Designing a minibinder against ComFB

The surface covered in this study combines helices, strands and loops of the late competence development protein ComFB, from Cyanophyceae. The binder is a helical protein of 66 residues.

Target sequence: MTKTIVNLTLPILVEEIEFALNQYPHHPYQQAFANPDLRQELIAYVLSRVFSLYVVVDEEKQQRIDFKNMYYKPEQKKEREAYIHEGIHYLIEKYAEYVYHHIPSGTNSGFTPSNWFG

Starting binder: NFEGIDEAKFRRITRIGLYYYKYNVGPLEATIFFQYLAAKHFPDYSDEKLDYLLDLFEEELEKAKQ

Here is the predicted structure of the unmutated complex.
Amino acid sequence: MTKTIVNLTLPILVEEIEFALNQYPHHPYQQAFANPDLRQELIAYVLSRVFSLYVVVDEEKQQRIDFKNMYYKPEQKKEREAYIHEGIHYLIEKYAEYVYHHIPSGTNSGFTPSNWFG
Amino acid sequence: NFEGIDEAKFRRITRIGLYYYKYNVGPLEATIFFQYLAAKHFPDYSDEKLDYLLDLFEEELEKAKQ
């Protein structure tokens, strides 16, 4: 019998980050967070500061998990949203040299900051 | 093949699950993430319909392993 621990907040957060970034200007925000390293730093920033749900699953019986009651807490969603926006601004400032010297405004070929899911 | 499936929404959450598989997690975790997303985005679907969506996702996941 092999069991593992799974973080159920991670998929919610990635979806919410994509939605939030779509509300920001392309330069410098969406362009900066098209960089996978910066996107992962944002995910880690928020995950370190919000309530996270963990479940234990049986690797051989993991087919069914009742999720309908696990993530229906508006207070936790508001907390994630606040830390997403905070993390976006923090990382833009933290990496200002990269953001404003290595992501020229108007240069967007081959990257769209909001196409993380495709 | 169930009638009334919102294919656009299904394809969107499938891409999220496959992205997690490819870059962040193993296939077990990706399947669990898909079950969560499906339950959240299709709250009115029966368990049988959600099973069907999971079967479709697992087919896509198997393709991604190749």
């Amino acid at each position: 019998m092999t069991k593992t621990i799974v973080n159920l907040t991670l998929p919610i957060l990635v979806e919410e980050i994509e939605f939030a970034l779509n509300q920001y200007p392309h330069h410098p925000y969406q362009q900066a967070f098209a960089n996978p390293d910066l996107r992962q730093e944002l995910i880690a920033y928020v995950l370190s500061r919000v309530f996270s749900l963990y479940v234990v699953v049986d690797e051989e019986k993991q087919q069914r998990i009742d999720f309908k009651n696990m993530y229906y807490k508006p207070e936790q969603k508001k907390e994630r949203e606040a830390y997403i926006h905070e993390g976006i601004h923090y990382l833009i400032e933290k990496y200002a040299e990269y953001v404003y010297h290595h992501i020229p405004s108007g240069t967007n070929s081959g990257f769209t900051p909001s196409n993380w899911f495709g | 093949n169930f009638e009334g499936i919102d294919e656009a929404k299904f394809r969107r959450i499938t891409r999220i699950g496959l992205y997690y598989y490819k870059y962040n997690v193993g296939p077990l975790e990706a399947t669990i993430f898909f079950q969560y997303l499906a339950a959240k985005h299709f709250p009115d679907y029966s368990d049988e319909k959600l099973d069907y969506l999971l079967d479709l996702f697992e087919e896509e996941l198997e393709k991604a392993k190749q």

All structures are computed, and each change in binding is a model's prediction about the interface, not a measurement. Mutations are always in the binder, and each mutant is made from and compared with the best design so far, called the reference.

1. F33M/K40I changes two residues in helix 2 of the starting binder, which the model cannot place reliably on the target. The mutant is a better predicted binder and becomes the reference. M33 rests against target V6, L10 and P11, and I40 against target I12. Both plausibly suit this nonpolar patch, though their contributions cannot be separated.

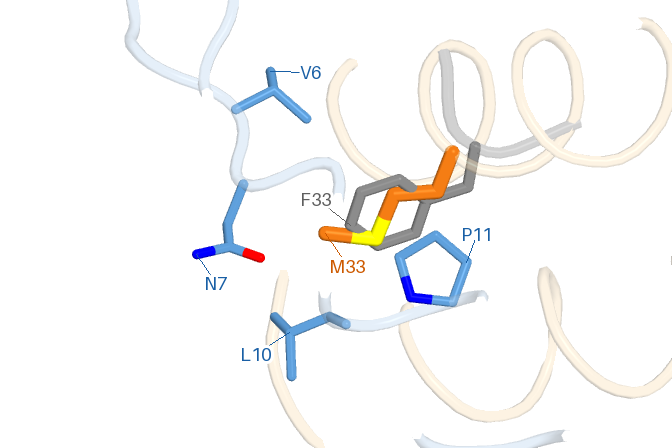
F33M near target V6, N7, L10 and P11, with the old side chain gray, the new one orange and target residues blue. These views use one predicted model apiece and draw its polar contacts as dashes; the discussion ignores those that don't recur across predictions.

2. L28F replaces a helix 2 leucine that touches target V57 and E59. Predicted binding is greatly improved, and the mutation is kept. F28 has the same partners, so its broader ring may simply cover them better. Elsewhere, binder Y19 gains target V14 and R39, while binder Y20 loses a hydrogen bond to the target backbone.

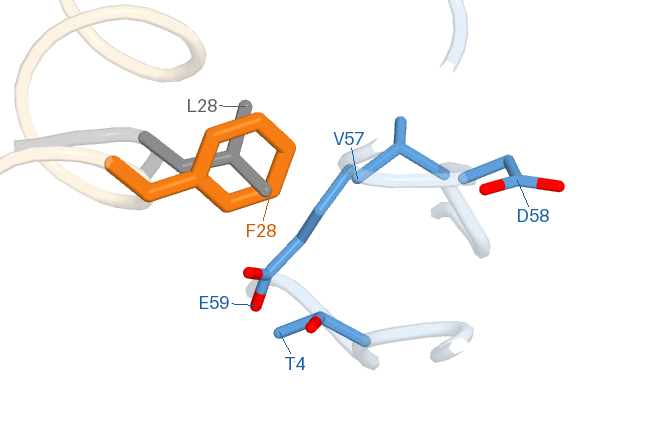
L28F beside target T4, V57, D58 and E59.

3. Y36S/L50M alters helices 2 and 3. Y36 lies against target L8, I12, F67 and M70 and hydrogen-bonds to the M70 backbone, whereas L50 has no persistent partner. The predicted effect is strongly negative. M50 reaches target R64, but S36 retains only F67. Lost nonpolar contact at 36 is a likely cause, although neither mutation is tested alone.

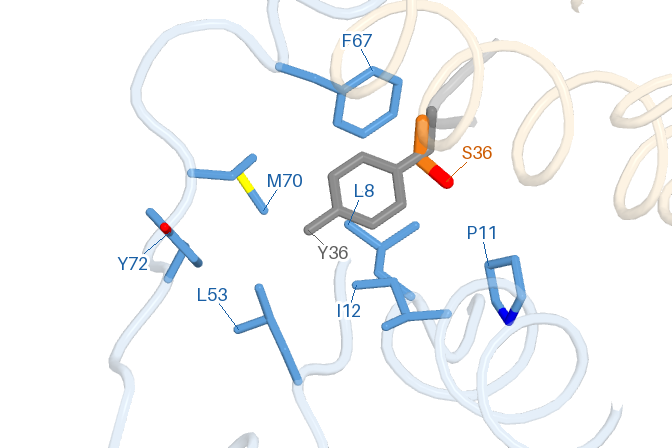
Y36S with target L8, I12, F67, M70 and their neighbors.

4. R12V removes a helix 1 arginine that forms a salt bridge with target E15. This mutant is a much poorer predicted binder. Short, uncharged valine only grazes E15, suggesting that the charge pair helps hold helix 1 in place.

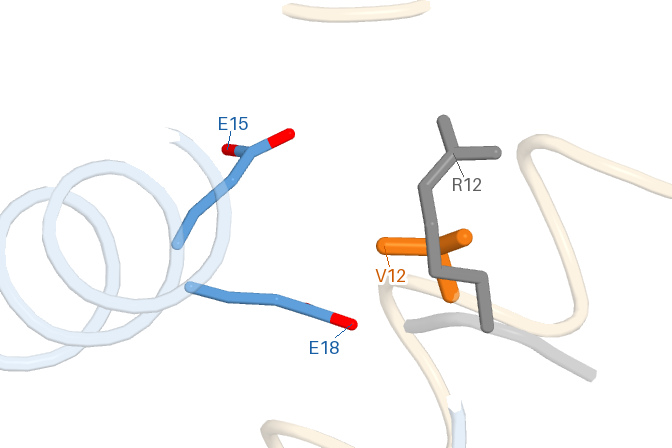
R12V near target E15 and E18.

5. I32A/Y36F trims two helix 2 residues: I32, which touches target V6, V57 and I65, and Y36, which meets target L8, I12, F67 and M70. Predicted binding is sharply reduced. The model finds no reliable arrangement of the complex. Alanine gives up nonpolar bulk and phenylalanine lacks the hydroxyl that can hydrogen-bond, so either could be responsible.

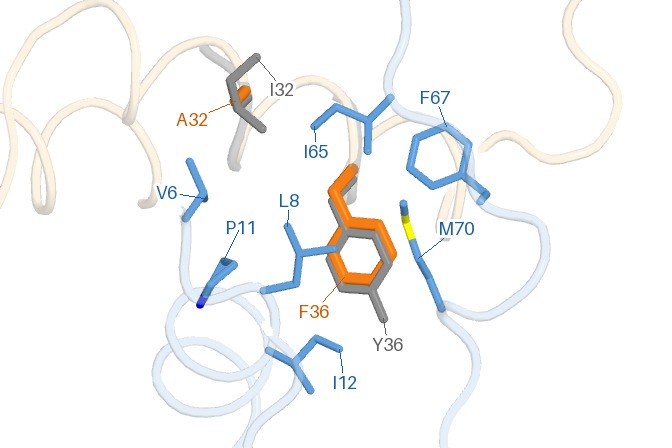
I32A/Y36F among target residues including V6, L8, I12, I65 and F67.

6. F28H exchanges the ring lying against target V57 and E59 for a smaller, polar one. The result is a far poorer predicted binder. H28 touches target D58, E59 and E60 and hydrogen-bonds to the D58 backbone, but leaves V57. Nonpolar contact with that valine appears to be worth more than the new polar interactions.

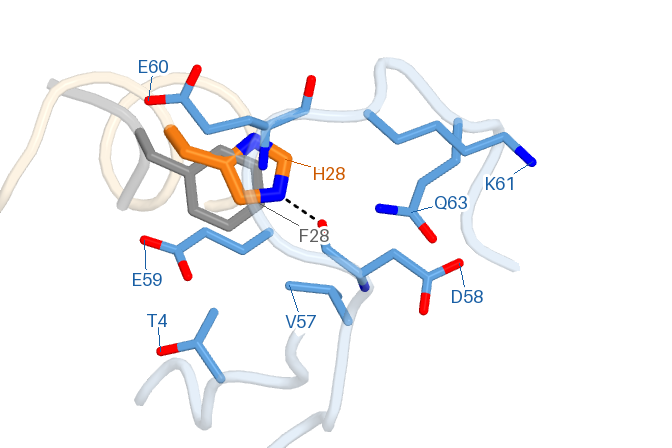
F28H near target V57, D58, E59 and E60.

7. A39S adds a hydroxyl to a helix 2 alanine that only brushes target F67. The predicted effect is positive, and this mutant becomes the reference. S39 hydrogen-bonds to target Y71, which may explain the gain from so little added bulk.

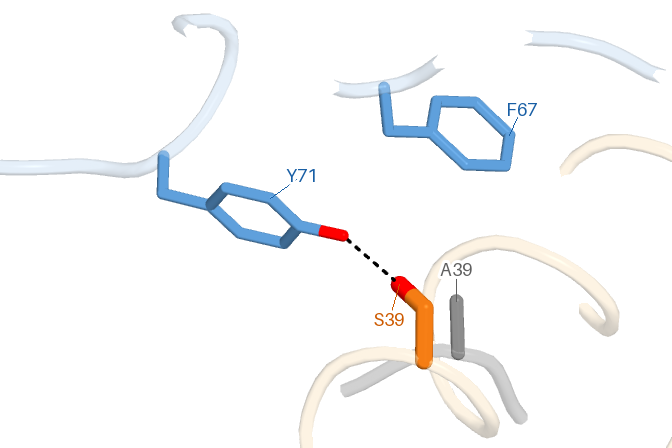
A39S beside target F67 and Y71.

8. E29D/Y36N shortens two helix 2 side chains. E29 touches target T4 and lies near the like-charged target E59, while Y36 now contacts target Y71 as well as its earlier partners. Predicted binding is greatly reduced. The binder can no longer be placed with confidence. Polar asparagine probably suits the hydrophobic site poorly, but aspartate, which tends to destabilize helices, may share the blame.

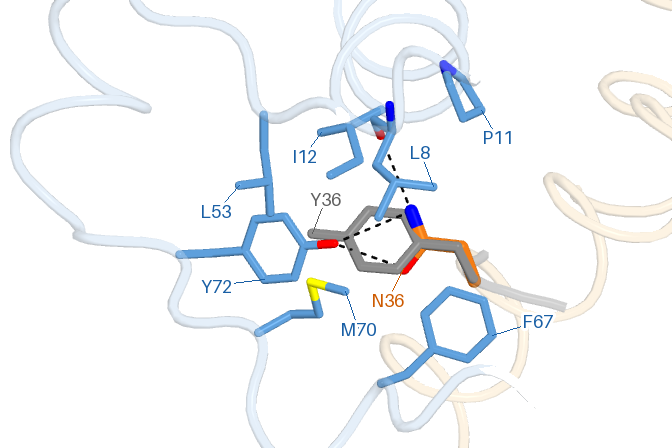
Y36N with target L8, I12, F67, M70 and nearby residues.

9. Y23K/Y36H replaces Y23 in helix 1, which rests on target P36, along with Y36, which spans target L8, I12, F67, M70 and Y71. The mutant is a much poorer predicted binder. K23 finds no lasting partner, and H36 keeps L8, I12 and F67 but loses Y71 and M70, including the backbone hydrogen bond. Losses at either position could account for the result.

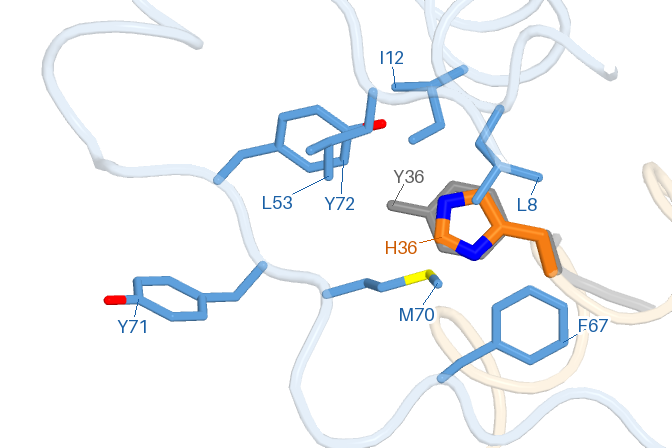
Y36H among target residues including L8, I12, F67, M70 and Y71.

10. Y20L changes a helix 1 tyrosine in contact with target L10 and P11. Predicted binding is improved, and the mutation is carried forward. L20 keeps the same partners, while binder F28 gains target T4 and binder L37 loses target I12. A compact aliphatic side chain may fit better here, though the contacts alone do not explain the gain.

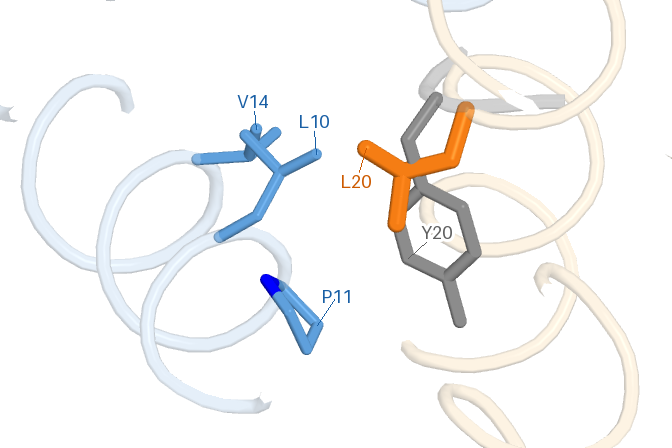
Y20L near target L10, P11 and V14.

11. R15V substitutes a helix 1 arginine that has no consistent target contact. Predicted binding is essentially unchanged, so the reference stands. V15 also lacks a partner, as expected for a position that contributes little to the interface.

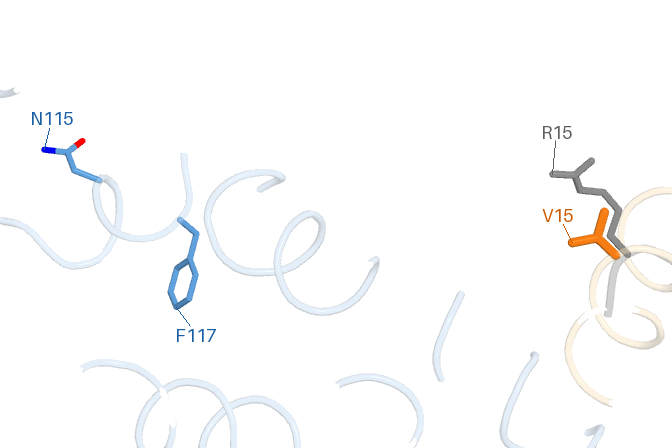
R15V with target N115 and F117.

12. Q35E/D47H alters two neighbors of target R64. Q35, in helix 2, also touches target F67 and hydrogen-bonds to the target I65 backbone; D47, in helix 3, forms a salt bridge with R64. The predicted effect is neutral, and the pair is not kept. E35 preserves the backbone bond and H47 hydrogen-bonds to R64. The salt bridge seems dispensable in this combination, although opposing effects might cancel.

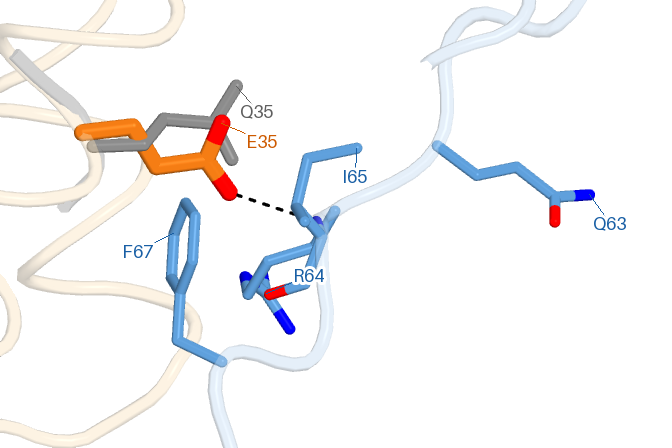
Q35E beside target Q63, R64, I65 and F67.

13. Y36L replaces a tyrosine that, in the current reference, touches target L8, I12 and F67 without its earlier hydrogen bond. Predicted binding stays about the same, and Y36 is retained. L36 covers those residues and also reaches target M70. Hydrophobic bulk apparently suffices here, without a ring or hydroxyl.

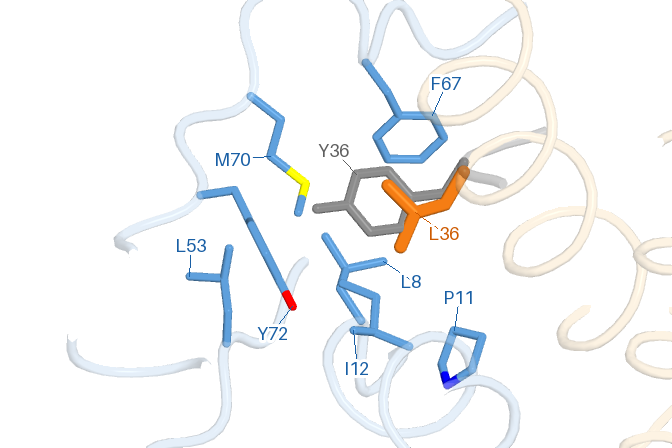
Y36L among target L8, I12, F67, M70 and their neighbors.

14. Y36E introduces a carboxylate in place of the same ring, next to target L8, I12 and F67. The predicted effect is strongly negative. No dependable complex emerges, probably because burying a charge among nonpolar residues is costly. The contrast with leucine suggests that polarity at 36 also contributed to the earlier declines with serine, asparagine and histidine.

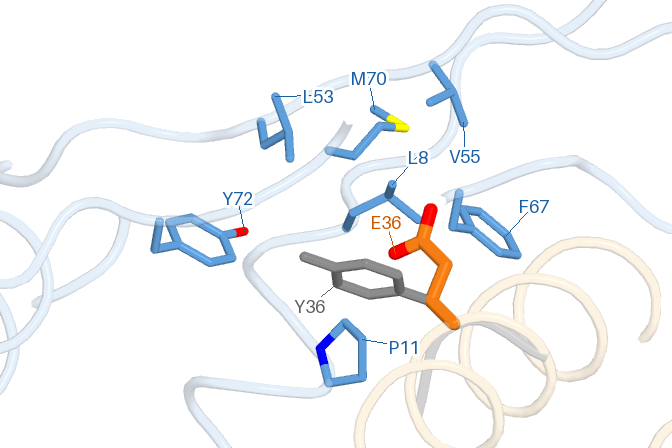
Y36E laid onto the earlier design's pose, near target L8, F67 and M70.

15. M33K replaces the methionine lying against target V6, L10 and P11. This mutant is a poorer predicted binder. K33 still touches L10 and P11 and hydrogen-bonds to the target N7 backbone, but loses V6. Its hydrocarbon stem probably mimics methionine in part, while its charged tip suits the patch less well.

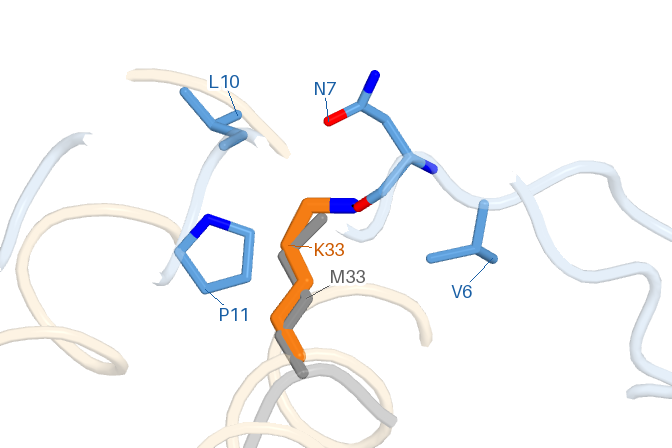
M33K near target V6, N7, L10 and P11.

16. I40V removes a methyl group from the isoleucine touching target I12. Predicted binding is effectively unchanged, and I40 stays. V40 contacts target Y71 instead, perhaps compensating for the loss of I12.

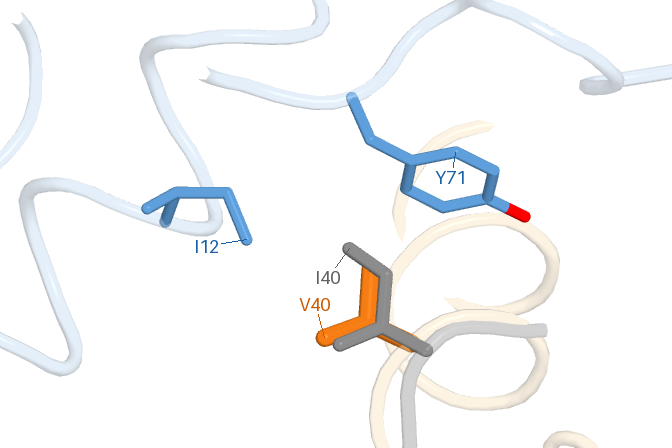
I40V with target I12 and Y71.

The best design carries Y20L/L28F/F33M/A39S/K40I. It has a confidently modelled interface and is a far better predicted binder than the starting design.

Final binder: NFEGIDEAKFRRITRIGLYLYKYNVGPFEATIMFQYLASIHFPDYSDEKLDYLLDLFEEELEKAKQ

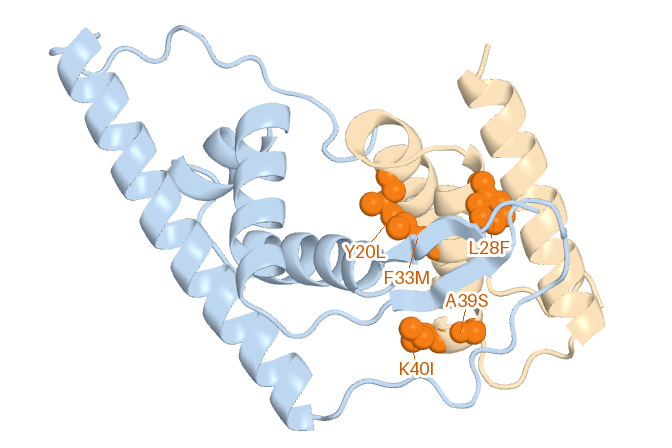
The final complex, with the target pale blue, the binder pale orange and side chains that differ from the start as orange spheres.

Against this target, the predictions favor a largely nonpolar helix 2 face. Binder position 36 needs hydrophobic bulk, tyrosine or leucine, against target L8, I12 and F67. Phenylalanine is preferred at 28, over target V57, and methionine at 33, over target V6, L10 and P11. Binder I32 covers target V6, V57 and I65, though it is never varied alone, and position 40 accepts isoleucine or valine. In helix 1, leucine is favored at 20, against target L10 and P11.

Among polar residues, the predictions favor arginine at binder position 12, paired with target E15, and serine at 39, although the final model shows it touching target F67 without the Y71 hydrogen bond. Binder position 15 tolerates valine, and 35 and 47 tolerate the paired change tried. The changes to avoid are loss of the E15 salt bridge and charged or strongly polar side chains at 28, 33 and 36. At 28 and 33, even a new hydrogen bond does not offset the predicted cost.